The starting design is a 92-residue minibinder that lies along an exposed strand of its target, cytoplasmic dynein light chain 1 from Neoptera. All structures and binding outcomes here come from computation, and none has been measured.

Target sequence: MSDRKAVIKNADMSEEMQQDAVDCATQALEKYNIEKDIAAYIKKEFDKKYNPTWHCIVGRNFGSYVTHETRHFIYFYLGQVAILLFKSG

Starting binder: PPPDRLFILTIYIEQDGPDYVVVEAYLRLEGSDEEIYMVAVGDNRREAREYARIDVRVFRRAAREGLEDAGQPMTPENLRIIIYDDEDLENQ

Co-folded model of the target and the binder:
């Protein structure tokens, strides 16, 4: 059993939602190895729990190039995987 | 000398089964081995194309900031954007 370290880089959402995002991403990484499947899983879970429309970007090395003027985003690392989750403005 | 700082953004929009449209984006500086990769999934092609527009906006800003750190303004020659939409390939 190996735990992946979550590092939240930037967020504009409640701490409860931030924890949900990390938990959801953890479940996605346990189930899927391909970034597109991880992104789809997280988006669908957030659309279900918090209503459409959520967007999940999964990648590597993309750094902090993303800026949001809208609310409800979190940018974090889970292990080596970079994840940006935000609601459409 | 820095007109050879060319950032290349390549975006692929591709239907992935009946449920999803996948958007993959690659950003690299010409002459560098390092590449930034991002993927997102939309419920439909309209949403996926919106992701592509967001990617363009984000990466154009990143390129501008990198050039400003090097003491030069960004020009259109510094960023090349290439979008491959698989719907367009089907209509060849």

The binder's third strand pairs with the target, its Tyr37 and Val39 making backbone hydrogen bonds to target Arg60 and Val58. On one side, binder Asp16, Tyr20, Val22 and Val41 meet the target helix carrying Lys36 and Ala40. On the other, the binder's first helix runs past target His55 and Tyr65. Each mutant carries a replacement in the binder and is compared with the incumbent, the best design so far.

## Mutant 1: Asp69Phe

Asp69Phe is predicted to bind more tightly than the start and becomes the incumbent. The loop aspartate has no steady partner, and the phenylalanine only grazes target Asn61. However, binder Phe59 and Leu67 now rest against target Tyr65, suggesting an indirect benefit from how the loop settles.

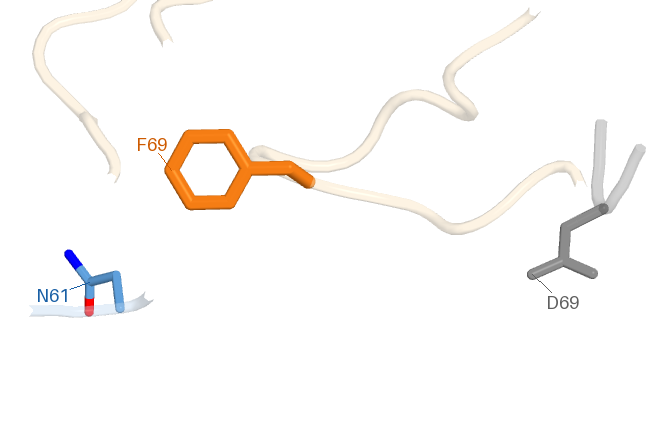
Asp69Phe near target Asn61, with the old binder overlaid on the new pose, the old side chain gray, the new one orange and the target residue blue. Throughout, dashed lines are the polar contacts of just the one model drawn; the text follows the consensus of the predictions, so the two can differ.

## Mutant 2: Val39Met

Val39Met scores far below the incumbent. Valine sits in the pairing strand, nestled against target Glu35, Lys36 and Val58. With methionine, the binder cannot be placed reliably. A short, branched side chain suits a strand, and a longer one probably lacks room here.

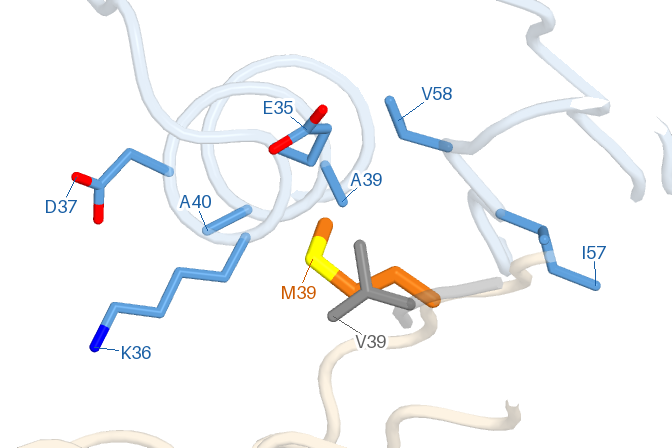
Val39Met overlaid on the earlier pose, among target residues including Glu35, Lys36 and Val58.

## Mutant 3: Ala62Glu

Ala62Glu scores about level with the incumbent, so alanine stays. Both residues touch target Tyr65 from the binder's first helix, and the added charge finds no new partner.

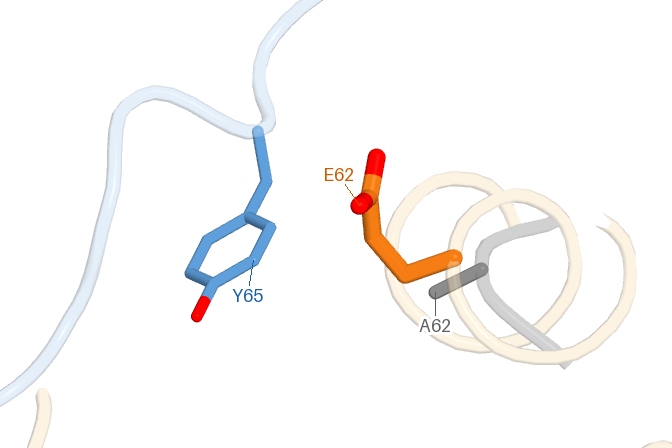
Ala62Glu beside target Tyr65.

## Mutant 4: Asp16Glu

With Asp16Glu, the design scores above the incumbent, and the replacement is kept. This first-strand position retains its salt bridge to target Lys36 and now also lies against that lysine, plausibly thanks to the extra methylene. Elsewhere, binder Tyr20 gains a hydrogen bond to the Lys36 backbone, while target Lys44 gains a backbone hydrogen bond with binder Asp19 and a salt bridge with binder Asp43.

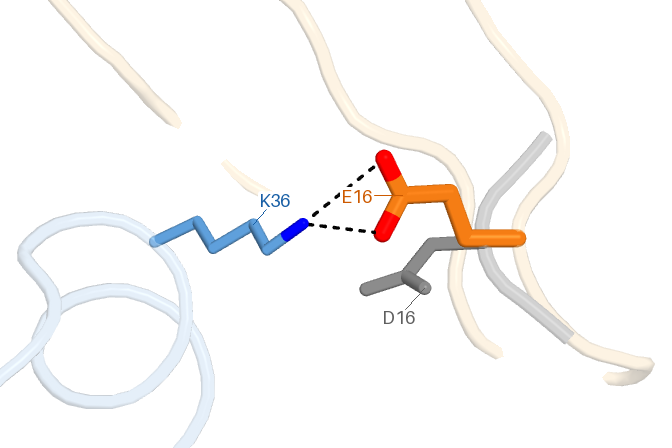
Asp16Glu beside target Lys36.

## Mutant 5: Val39Trp

Val39Trp is predicted to bind far more weakly. Valine's fit against target Glu35, Lys36 and Val58 gives way to an uncertain binding arrangement. As with methionine, the likely problem is bulk where the two backbones need to approach closely.

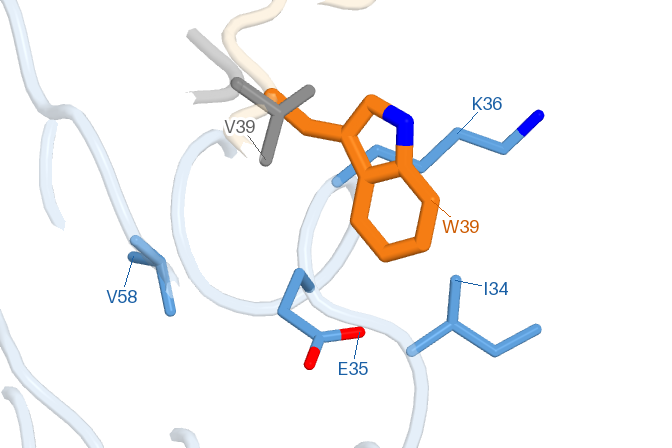
Val39Trp with target Ile34, Glu35, Lys36 and Val58.

## Mutant 6: Val22Lys

Val22Lys falls far below the incumbent. The second-strand valine leans on target Lys36, whereas the mutant has no dependable placement. A longer, positive side chain may both crowd and repel that lysine.

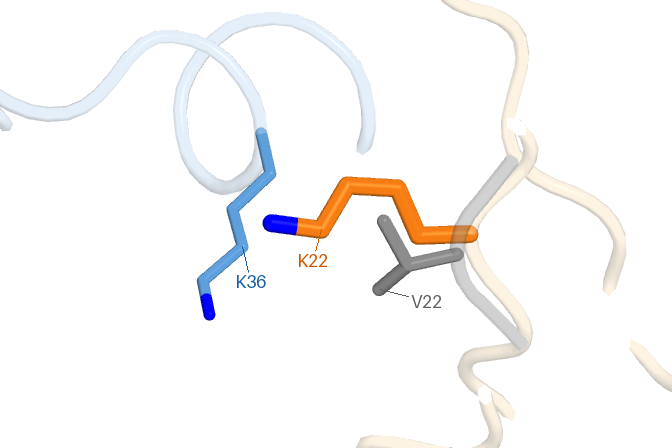
Val22Lys overlaid on the earlier pose, next to target Lys36.

## Mutant 7: Val41Leu

The Val41Leu mutant is predicted to bind much more weakly. From the third strand, valine touches target Lys36 and Ala40, but leucine keeps only Ala40. Binder Asp19 and Asp43 lose their links to target Lys44, and binder Glu47 loses its salt bridge to target Lys43 while gaining contact with His55. The larger side chain may nudge the binder off the target helix.

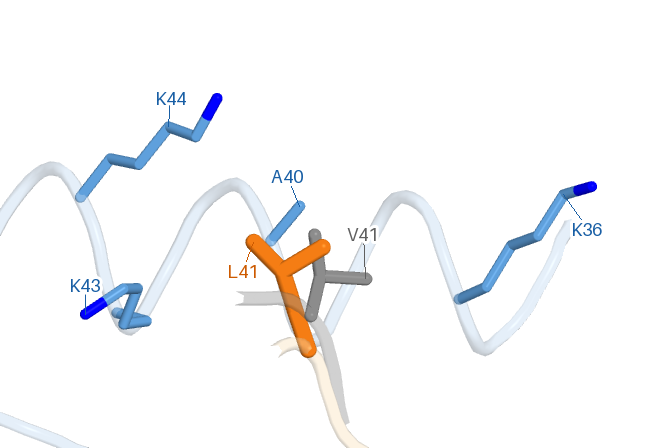
Val41Leu with target Lys36, Ala40, Lys43 and Lys44.

## Mutant 8: Phe59Ile

Phe59Ile scores below the incumbent. Both side chains reach target Tyr65, so the contacts do not explain the drop. One possibility is that isoleucine, which branches close to the backbone, sits less comfortably at this point in the binder's helix.

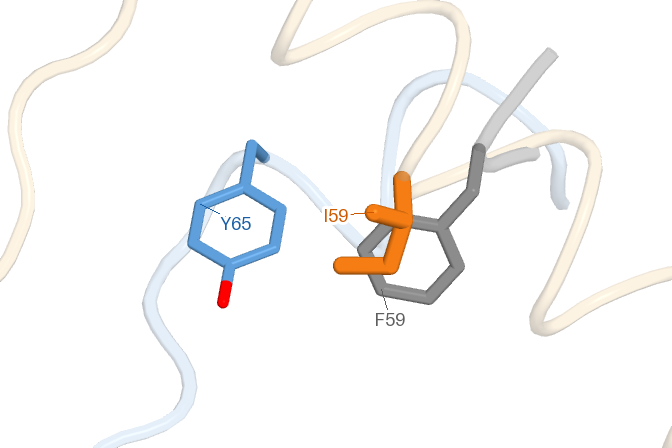
Phe59Ile beside target Tyr65.

## Mutant 9: Glu35Pro

With Glu35Pro, the binder is predicted to bind far more weakly. This loop glutamate, just before the pairing strand, makes a salt bridge to target Arg60 and a backbone hydrogen bond with target Asn61. The mutant yields no convincing complex. Proline removes both the charge and the backbone NH and restricts the loop's shape, any of which could contribute.

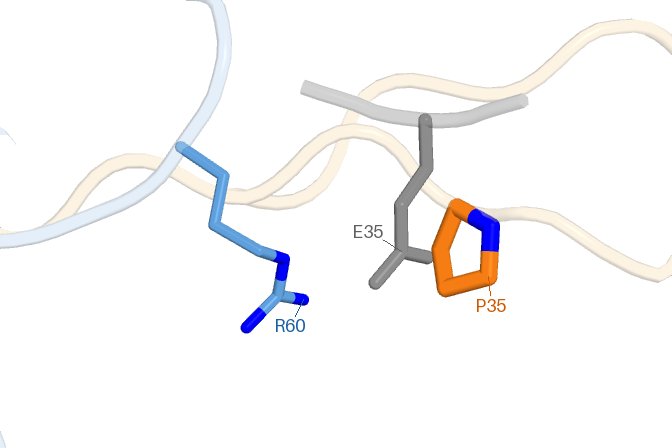
Glu35Pro overlaid on the earlier pose, near target Arg60.

## Mutant 10: Tyr20Gly

Tyr20Gly scores below the incumbent. The second-strand tyrosine covers target Ala40 and hydrogen bonds to target Asp37 and the Lys36 backbone, while glycine makes no lasting contact. Among other shifts, binder Glu16 and Asp43 lose their salt bridges, and binder Asp19 gains one to target Lys44 but approaches the like-charged Asp37. A side chain that reaches the target helix appears to steady this region.

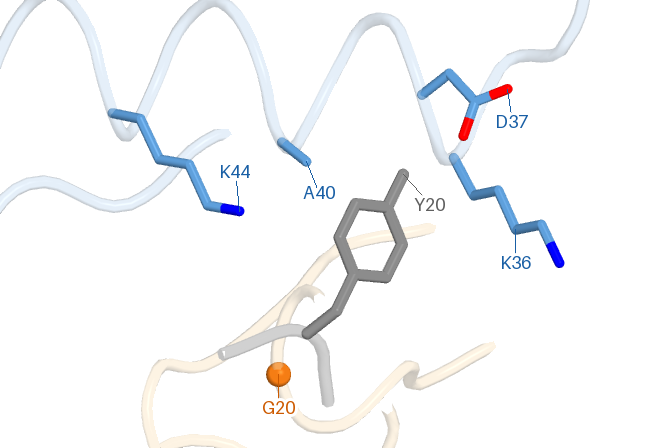
Tyr20Gly with target Lys36, Asp37, Ala40 and Lys44.

## Mutant 11: Phe59Arg

Phe59Arg leaves predicted binding about unchanged and is not kept. Arginine gives up target Tyr65 and only brushes Phe62, while binder Glu35 loses its links to target Arg60 and Asn61. The contacts do not explain why these losses are tolerated, but an aromatic ring seems optional here.

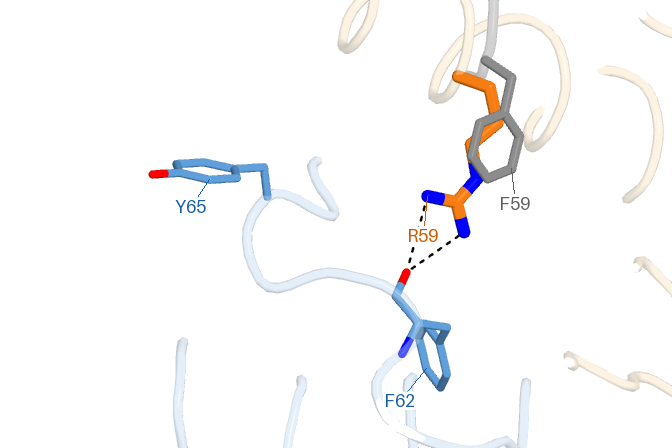
Phe59Arg with target Phe62 and Tyr65.

## Mutant 12: Met38Ile

Met38Ile scores far below the incumbent. Either residue contacts target Ile57 and Phe62 from the pairing strand. The losses lie elsewhere: target Arg60 loses its salt bridge with binder Glu35 and its packing with binder Tyr37, and binder Arg57 no longer pairs with target Glu69. Flexible methionine may fit a space that branched isoleucine can enter only by shifting its neighbors.

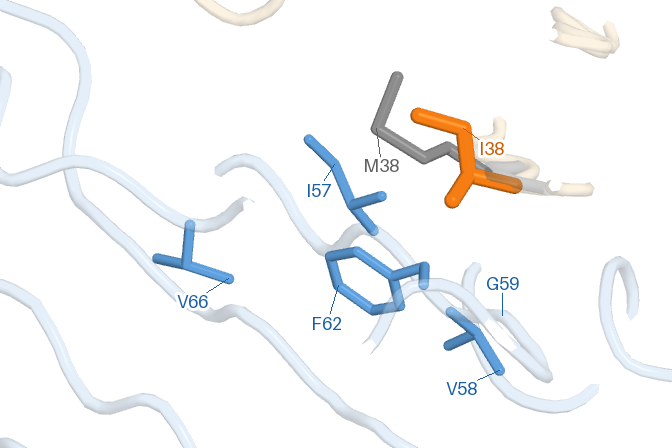
Met38Ile among target residues including Ile57, Phe62 and Val66.

## Mutant 13: Asp19Trp

Asp19Trp is predicted to bind much more weakly. The second-strand aspartate has a backbone hydrogen bond with target Lys44, while tryptophan finds no stable partner. Neighboring binder Tyr20 also loses its hold on target Lys36, Asp37 and Ala40. That disruption probably outweighs a contact gained between binder Ala62 and target Tyr65.

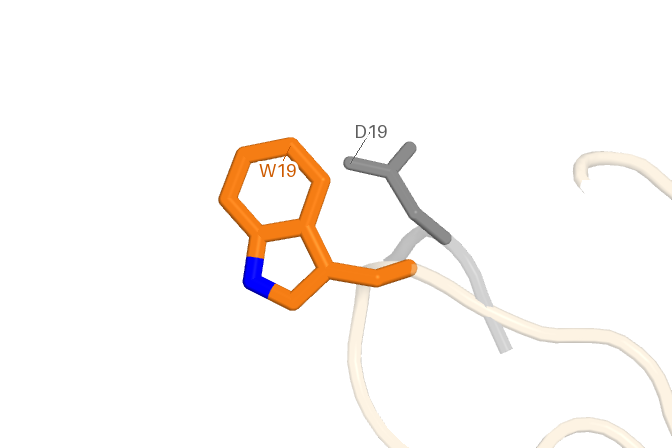
Asp19Trp with the old binder overlaid on the new pose and no target residue near enough to draw.

## Mutant 14: Glu68Lys

Glu68Lys roughly ties with the incumbent, and glutamate stays. Both loop residues make a backbone hydrogen bond to target Tyr65, a contact that presumably depends little on side-chain charge.

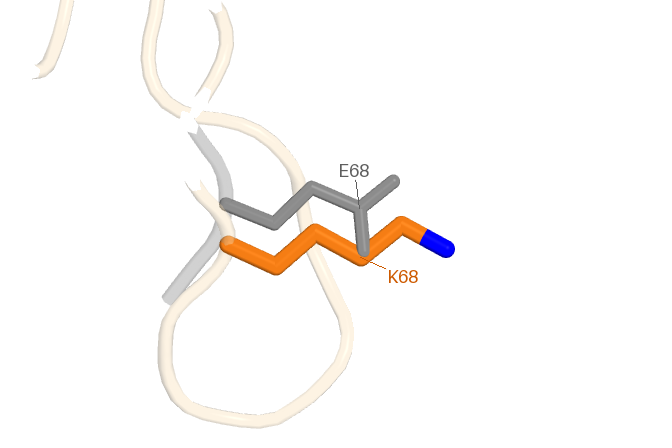
Glu68Lys, with no target residue close enough to show.

## Mutant 15: Tyr51Ile

Tyr51Ile is predicted to bind more tightly and is carried forward. In the binder's first helix, tyrosine touches target His55 and Ile57. Isoleucine keeps only His55, but binder Glu47 and Glu50 now also settle against that histidine. The smaller side chain may let the helix sit closer.

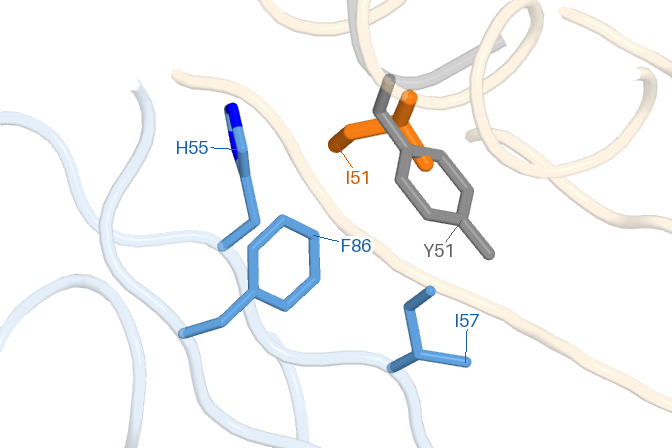
Tyr51Ile with target His55, Ile57 and Phe86.

## Mutant 16: Glu50Asp

Glu50Asp scores about the same as the incumbent and is set aside. The helix glutamate lies against target His55 and hydrogen bonds to it and to Ser88. The shorter aspartate holds none of these contacts, suggesting that they add little on balance.

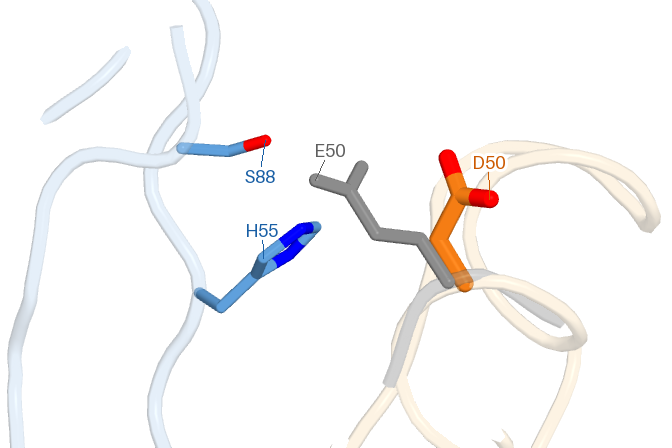
Glu50Asp with target His55 and Ser88.

## Mutant 17: Tyr20Arg

Tyr20Arg is predicted to bind about as tightly as the incumbent, so tyrosine remains. Arginine exchanges tyrosine's hydrogen bonds and packing for a salt bridge to target Asp37. Binder Asp19 also loses its bond to target Lys44, and binder Glu50 its packing on target His55. The new charge pair may compensate in a way glycine cannot.

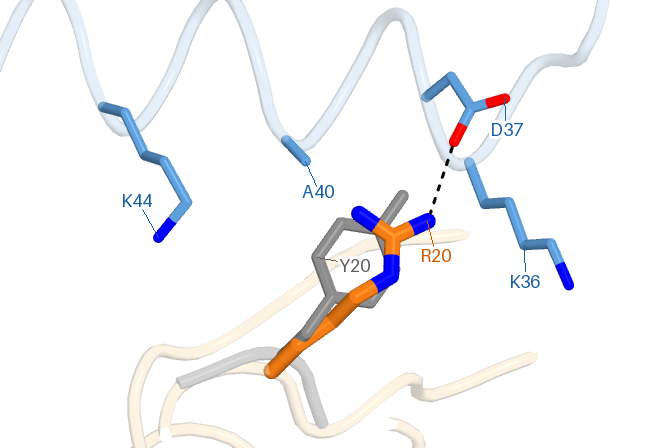
Tyr20Arg with target Lys36, Asp37, Ala40 and Lys44.

## The resulting design

The best of the series is Asp16Glu+Tyr51Ile+Asp69Phe, which scores far above the start and has a confidently predicted interface.

Final binder: PPPDRLFILTIYIEQEGPDYVVVEAYLRLEGSDEEIYMVAVGDNRREAREIARIDVRVFRRAAREGLEFAGQPMTPENLRIIIYDDEDLENQ

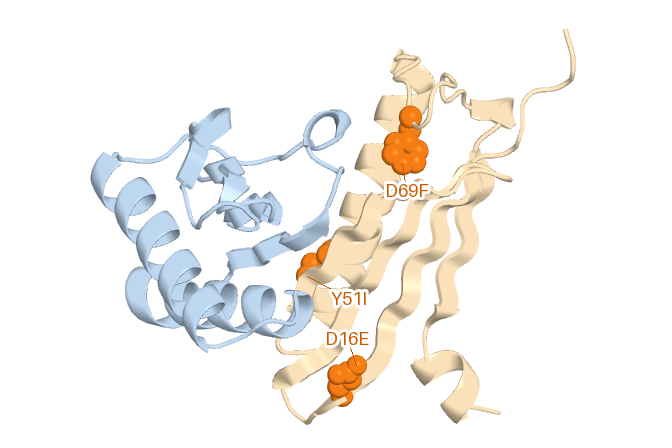
The whole final complex, with the target pale blue, the binder pale orange and the side chains of Asp16Glu+Tyr51Ile+Asp69Phe as orange spheres.

## What this target wants

The predictions favor a closely fitted strand paired with target Val58 and Arg60. In the binder, that means methionine at 38 and compact valines at 39 and 41, with glutamate rather than proline at 35 leading in. Even conservative hydrophobic replacements in this strand are costly.

Around target Lys36, they favor valine at binder position 22 and glutamate at 16, supported by aspartate at 19 and a side chain at 20 that reaches target Asp37, either tyrosine or arginine. Across the interface, they prefer isoleucine to tyrosine at binder 51, facing target His55, and phenylalanine to aspartate at binder 69, which may help nearby residues meet target Tyr65.

Binder positions 50, 62 and 68 tolerate the replacements tried, and 59 accepts arginine but fares worse with isoleucine. Above all, the predictions argue against extra bulk at binder 39 or 41, isoleucine at 38, proline at 35, lysine at 22 and tryptophan at 19, with a smaller penalty for removing the side chain at 20.